# Mutating a nanobody against a phage SprT-like protein

The starting design was a 119-residue nanobody (VHH) set against a SprT-like protein, possibly a single domain of it, from an uncultured Caudovirales phage.

Target: MRIRIANRTWSLDFVKASEMQSRANWGECDLPTARKPMMTVRRSLAPKAMLNVTVHEMLHACRPELSEEAVKDTADIIATALYKLGARITPPTV

Starting design: QVQLVESGGGLVQAGGSLRLSCAASGYTFSNNVVGWYRQAPGKERELVAGINTGDGSAYYADSVKGRFTISRDNAKNTVYLQMNSLKPEDTAVYYCAASKGLGMNFDYWGQGTQVTVSS

The predicted pose of the binder on its target:
Amino acid sequence: MRIRIANRTWSLDFVKASEMQSRANWGECDLPTARKPMMTVRRSLAPKAMLNVTVHEMLHACRPELSEEAVKDTADIIATALYKLGARITPPTV
Amino acid sequence: QVQLVESGGGLVQAGGSLRLSCAASGYTFSNNVVGWYRQAPGKERELVAGINTGDGSAYYADSVKGRFTISRDNAKNTVYLQMNSLKPEDTAVYYCAASKGLGMNFDYWGQGTQVTVSS
């Protein structure tokens, strides 16, 4: 999907582990100055984990200056609250 | 064994300049991201600049735009941070971080170099 962040159009894609830059990563976020900036989320995650990782990568895209720990802590809070409210990520079909 | 070694920190008066270096061993900078983070006492670590070592495109935090310049020398496996018009607020430990890929997933961190800007 496409999303506007800080006057840039980003893609947010849900991909197989083999399509990640590292198979160990659940999420990845480009440097905002990339020509086609992208966030990628591992498609095989459990529902709560997928919501958490999606929020995590969006935080990197919105506030690249934040530390990994600040992003993780913030994403854990937001994703937990949204999950309790019934929010779920439905990845786009191919 | 991957190591990132920062150098070039020190004491400087406000308005002065410093150039930080981040030299890598055991890993070759190639189509990855190298970032400079800083941490002042009692504050959270923040990313101030990042560079794509493949195409040279750079990110700067608003607090340093126009004063700091990140660059790379891939032949020397080194990334630089040129810091001009330094302010007391720039006082911090500066850390180099490197990813394996183009994402902001930093796998490697240096030990840091102290920058102190006196008024």

Numbering runs sequentially along each chain, not by an antibody scheme. In the binder's CDR3, L102 and G103 made backbone hydrogen bonds to target Q21, and N105 bonded to the backbone of target G27. Between them, M104 paired backbones with target C29 and packed on L31 and P64.

In CDR2, A58 made a backbone hydrogen bond to target T33, and Y59 lay on target P32 and P64. V33 of CDR1 touched target L31, while framework L47 packed on target P64 and E65 and paired backbones with E65.

All structures and effects here were computed by comparing predicted interfaces, not measured. Each trial mutated the binder and was judged against the reference, the best design up to that point.

## Trial 1: V33L

V33 in CDR1, which packed on target L31, became leucine. Predicted affinity decreased sharply, and no reliable binding mode emerged. There may have been too little room beside L31 for a longer side chain.

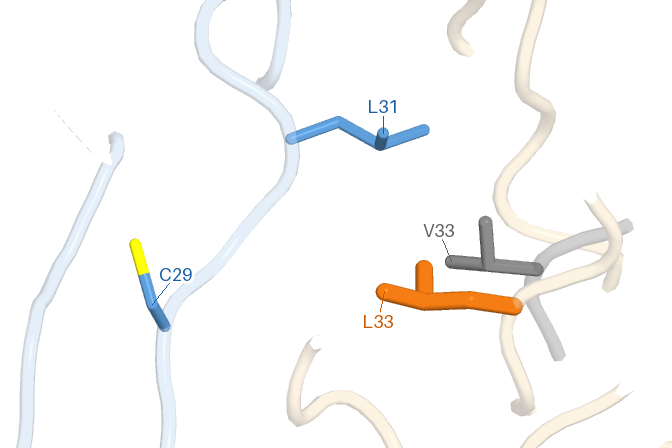
V33L near target C29 and L31, with the old side chain gray, the new one orange and target residues blue. Throughout, dashed lines are the polar contacts of just the one model drawn; only those that persist from model to model count as bonds in the text.

## Trial 2: N52M

Methionine replaced N52 in CDR2, which only grazed target L31. The variant came out far behind in the prediction and could not be placed with confidence. So slight an original contact does not explain the loss.

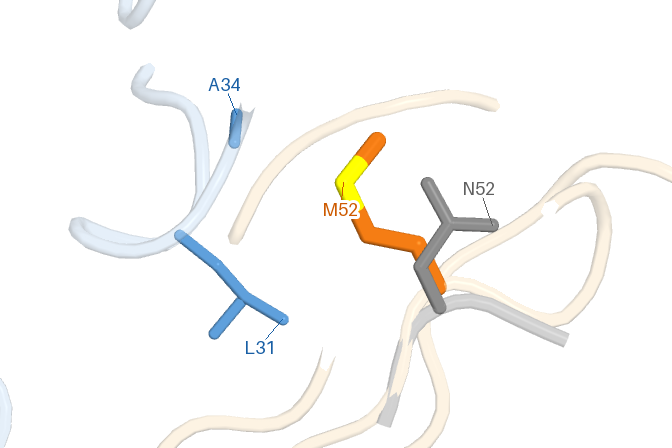
N52M near target L31 and A34.

## Trial 3: L102K

L102 in CDR3, whose backbone bonded to target Q21, became lysine. Predicted affinity increased, and this design became the reference. K102 formed a salt bridge with target D30, while binder S57 gained packing on target T33 and binder N105 on target N25. A positive charge probably suited the acidic neighbor better than leucine had.

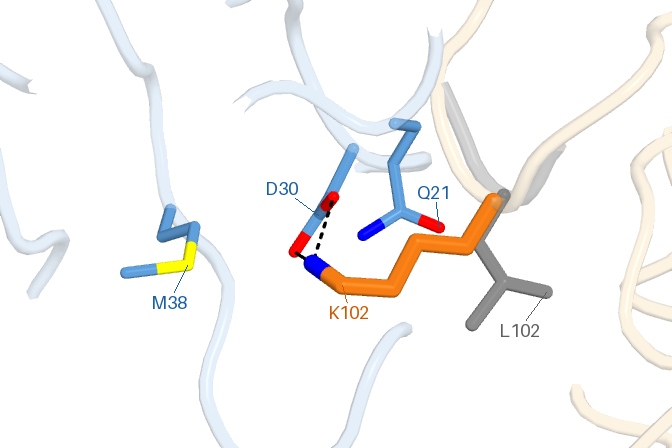
L102K with target Q21, D30 and M38.

## Trial 4: M104L

Leucine replaced M104 in CDR3, which paired backbones with target C29 and packed on C29, D30, L31, H60 and P64. The result was a much poorer predicted binder, with an uncertain pose. Leucine is also hydrophobic, but its branched shape may not fit where flexible methionine did.

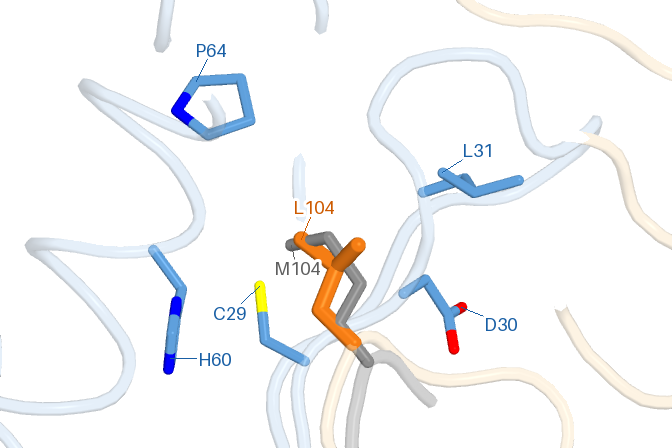
M104L among target C29, D30, L31, H60 and P64.

## Trial 5: M104H

The same methionine, lodged between target residues 29–31 and H60 and P64, became histidine. Predicted affinity fell steeply, leaving no dependable pose. A rigid, polar ring was probably a poor match for this spot.

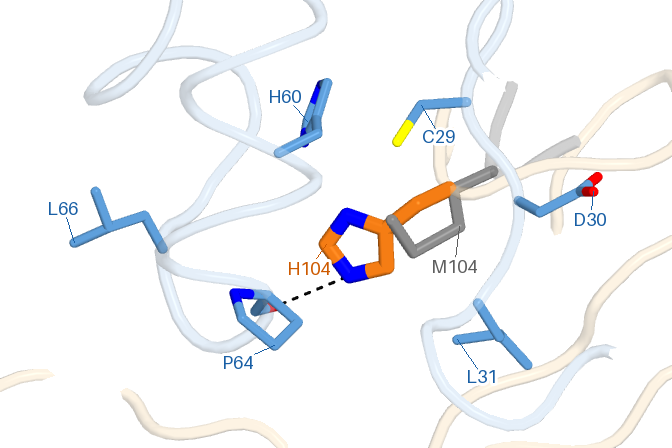
M104H among target C29, D30, L31, H60, P64 and L66.

## Trial 6: N105T

N105 in CDR3 packed on target N25 and E28 and bonded to the backbone of G27. With threonine there, the design finished far behind in the prediction. T105 only brushed those residues, and binder M104 lost target H60, although binder G103 gained a backbone bond to target Q21. Threonine was probably too short to stand in for the amide.

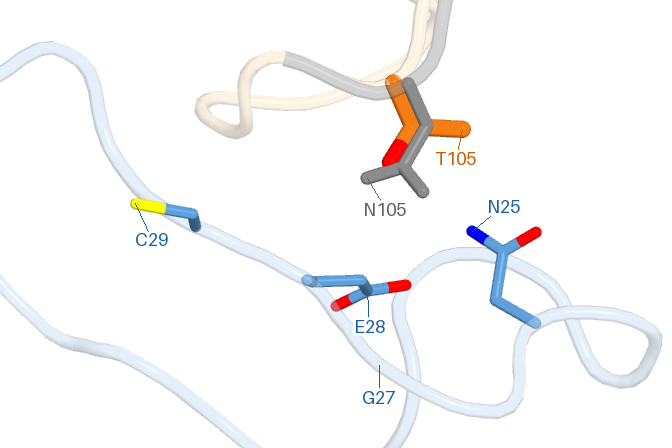
N105T with target N25, G27, E28 and C29.

## Trial 7: N52G

N52, in marginal contact with target L31, became glycine. Predicted affinity dropped heavily, and the pose was unresolved. Since both methionine and glycine fared badly, asparagine may have helped shape CDR2, something its target contacts cannot show.

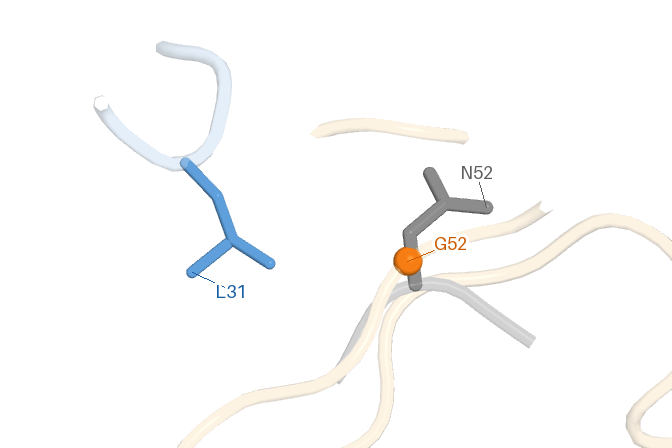
N52G near target L31.

## Trial 8: S57R and Y59E

In CDR2, S57, which packed on target T33, became arginine, and Y59, which packed on target P32 and P64, became glutamate. The pair gave a far poorer predicted binder with no trustworthy placement. Trading a ring for a charge beside prolines could be costly, but neither mutation was tested alone.

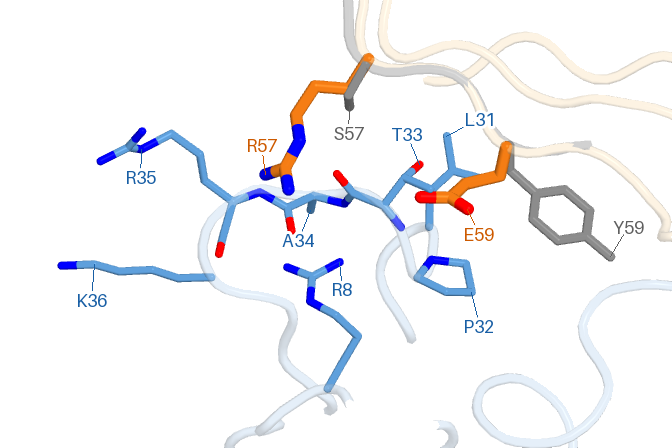
S57R and Y59E laid onto the earlier design's pose, near target L31, P32, T33, A34, R35 and K36.

## Trial 9: I51T and G101R

I51 in CDR2 became threonine, and G101 in CDR3 became arginine. The old residues had lightly touched target L31 and Q21, respectively. Predicted affinity decreased.

T51 remained marginal, while R101 packed on Q21 and bonded to its backbone. However, binder Y59, M104 and N105 lost packing on target P32, P64 and N25, respectively. Those losses may have outweighed the gain, with either mutation responsible.

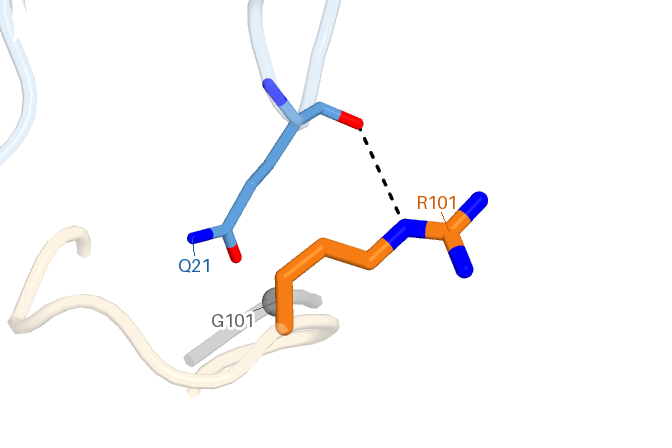
G101R beside target Q21.

## Trial 10: A58Y

Tyrosine replaced A58 in CDR2, whose backbone bonded to target T33. The prediction put this variant far behind.

Y58 kept the bond and packed on T33, and binder S57 and Y59 gained contacts with target A34 and E65. Elsewhere, framework E44 lost a hydrogen bond to target S67, binder L47 left target P64, and binder M104 lost packing on target C29. The bulky ring may have shifted the binder, favoring CDR2 at the expense of other anchors.

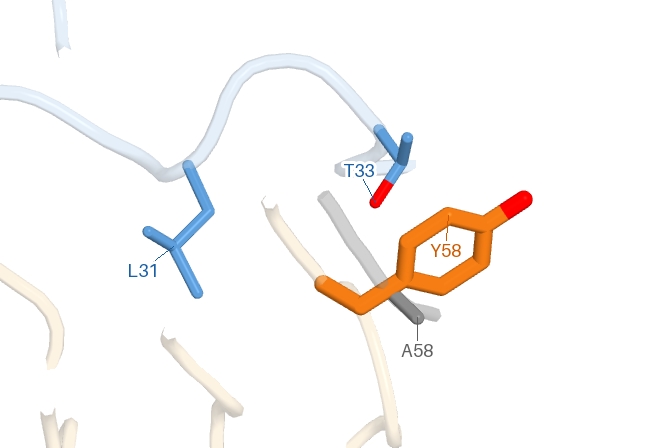
A58Y with target L31 and T33.

## Trial 11: Y59F

Y59, lying on target P32 and P64, became phenylalanine. Predicted affinity decreased greatly. F59 still packed on both prolines, but binder M104 lost packing on target C29 and H60. The contacts do not explain why removing a hydroxyl mattered so much.

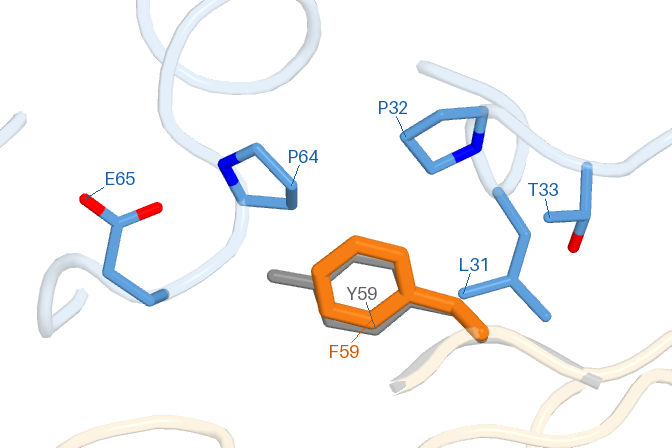
Y59F with target L31, P32, T33, P64 and E65.

## Trial 12: S57P and Y59P

Prolines replaced S57, which rested on target T33, and Y59, which rested on target P32 and P64. This was a much poorer predicted binder, and its pose was unreliable. Proline restricts the backbone and removes its hydrogen-bond donor, so either substitution could have distorted CDR2.

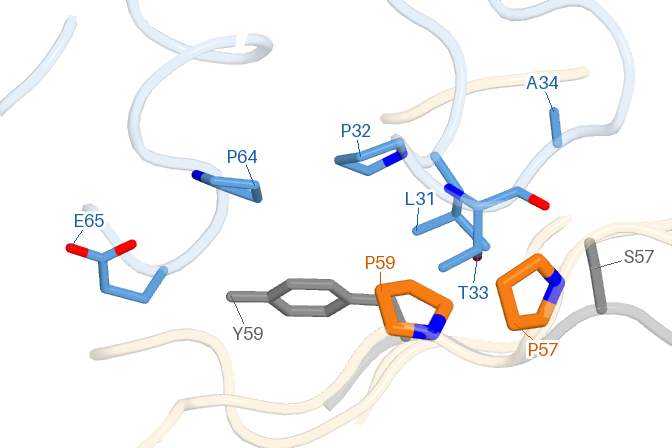
S57P and Y59P laid onto the earlier design's pose, near target L31, P32, T33, A34, P64 and E65.

## Trial 13: D55E

D55 in CDR2, just within reach of target R35, became glutamate. The variant came out ahead in the prediction and took over as the reference. E55 packed on R35 and hydrogen-bonded to its backbone, though binder Y59 lost target P32. No salt bridge appeared, so the extra reach probably made the difference.

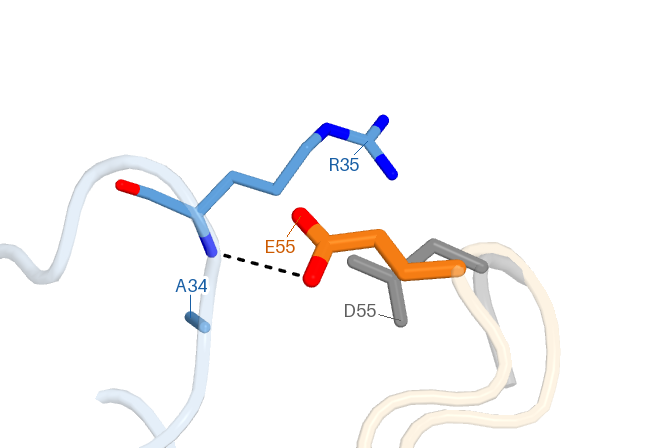
D55E with target A34 and R35.

## Trial 14: Y59W and G103Y

Y59, now packing on target P64, became tryptophan, and G103 in CDR3, which skimmed target C29 and D30, became tyrosine. Together they gave a better predicted binder, and both were carried forward.

W59 spread over target L31, P32, T33, P64 and E65. Y103 made a backbone bond to target Q21 and packed on Q21, E28, C29, D30 and M38. Binder K102 lost packing on D30 but kept its salt bridge. Broader coverage likely helped, though this trial could not apportion the credit.

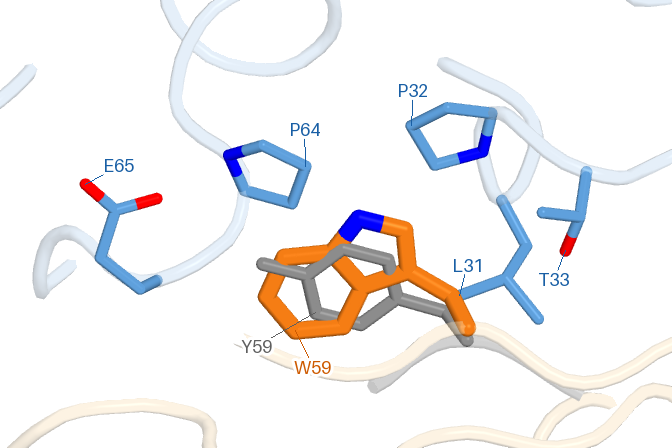
Y59W with target L31, P32, T33, P64 and E65.

## Trial 15: Y103R and M104I

Y103, which bonded to target Q21 and covered the surface from there to M38, became arginine. M104, set against target residues 29–31, H60 and P64, became isoleucine. Predicted affinity declined sharply.

R103 retained only packing on target E28. I104 kept the backbone pairing with target C29 but lost D30. Binder N105 lost target G27 and E28, while binder V33 gained target L31. CDR3 seemed to have loosened, through either mutation or both.

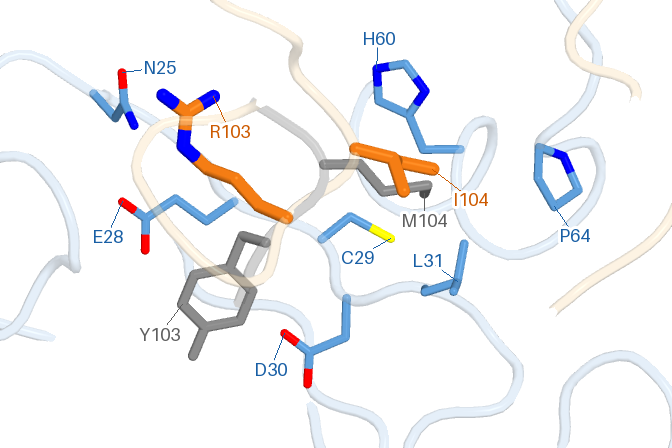
Y103R and M104I with target N25, E28, C29, D30, L31, H60 and P64.

## Trial 16: W59Y

W59, spanning target L31, P32, T33, P64 and E65, reverted to tyrosine. Predicted affinity was essentially unchanged, and the reference kept tryptophan. Y59 packed only on L31 and P64, so the wider coverage apparently added little. This points to G103Y as the main source of the gain in trial 14.

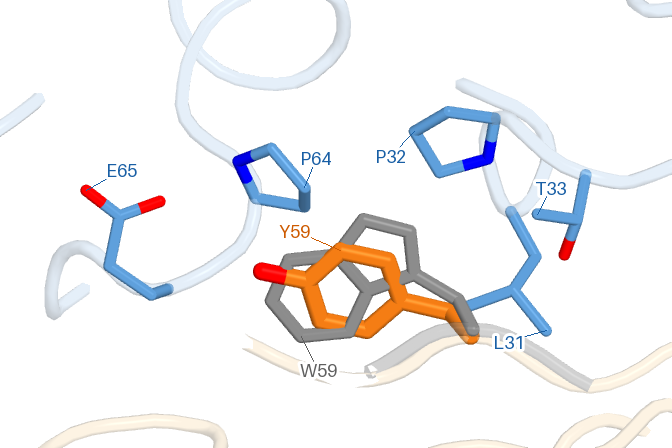
W59Y with target L31, P32, T33, P64 and E65.

## Trial 17: G50T and N52T

G50 and N52 in CDR2, both at the fringe of target L31, became threonines. The design fell far behind in the prediction, without a credible pose. Losing N52 could have sufficed, given the earlier trials there, so the effect of G50T remained unknown.

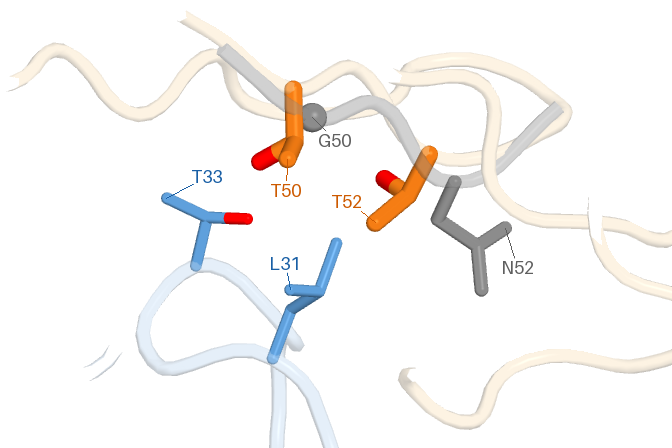
G50T and N52T near target L31 and T33.

## Trial 18: K102V

Valine replaced K102, which had a backbone bond to target Q21 and a salt bridge with target D30. Predicted affinity decreased. V102 kept the backbone bond but not the bridge. Binder V33 and Y103 gained contacts, while E44, S57 and W59 lost some. Lysine had now outperformed both leucine and valine, supporting a role for its charge.

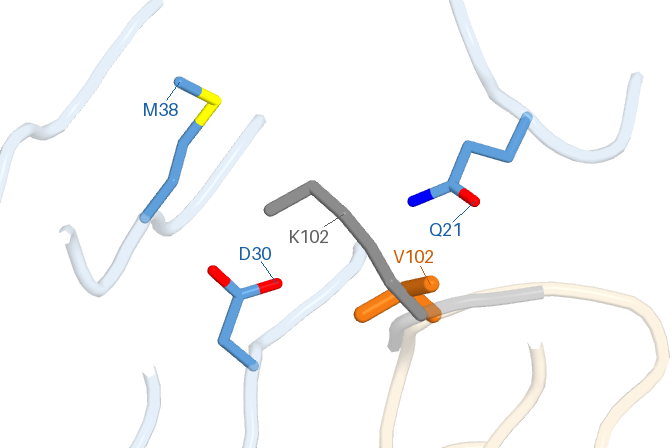
K102V with target Q21, D30 and M38.

## Trial 19: S99D and G101S

In CDR3, S99, which grazed target Q21, became aspartate, and G101, whose backbone bonded to Q21, became serine. A far poorer predicted binder resulted.

D99 made no lasting target contact, and S101 merely packed on Q21. Binder K102 and Y103 also lost their backbone bonds to Q21, and N105 left target E28, despite gains at binder V33 and S57. One or both mutations probably altered the loop shape that presented the backbone to Q21.

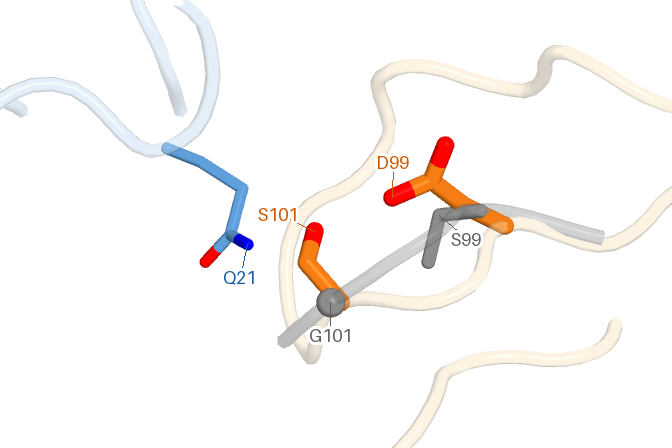
S99D and G101S near target Q21.

## The final design and what the target wants

The best design came from trial 14 and carried D55E, Y59W, L102K and G103Y. It was a far better predicted binder than the start, with a confidently modelled interface.

Final design: QVQLVESGGGLVQAGGSLRLSCAASGYTFSNNVVGWYRQAPGKERELVAGINTGEGSAWYADSVKGRFTISRDNAKNTVYLQMNSLKPEDTAVYYCAASKGKYMNFDYWGQGTQVTVSS

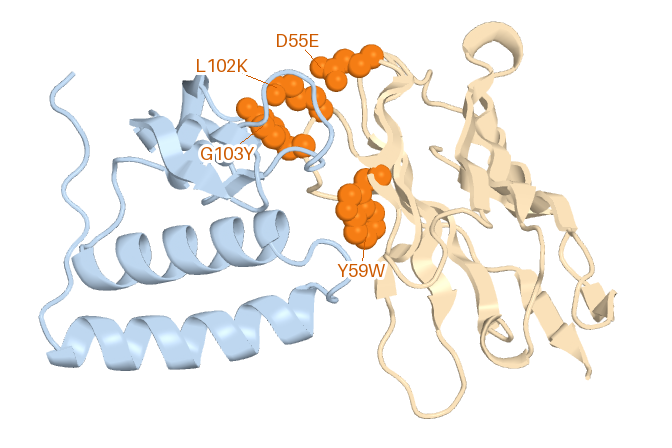
The whole final complex, with the target pale blue, the binder pale orange and side chains that differ from the start as orange spheres.

The predictions favored a CDR3 whose backbone at 101–103 bonded to target Q21. They preferred lysine at 102 for target D30, tyrosine at 103 across target E28 and M38, flexible methionine at 104 between target L31, H60 and P64, and asparagine at 105 reaching the backbone of target G27.

In CDR2, they favored glutamate at 55 to reach target R35, small alanine at 58 beside target T33, and tyrosine or tryptophan at 59 over target P64. Framework E44 and L47 met target S67, P64 and E65 but were never varied.

The predictions argued against replacing binder N52 or M104, enlarging V33 or A58, shortening N105, and using phenylalanine at 59 or a hydrophobic residue at 102. Changing G101, or placing charges or prolines at 57 and 59, also fared poorly, though only in paired mutations. New contacts tended to pay off when the existing anchors stayed in place.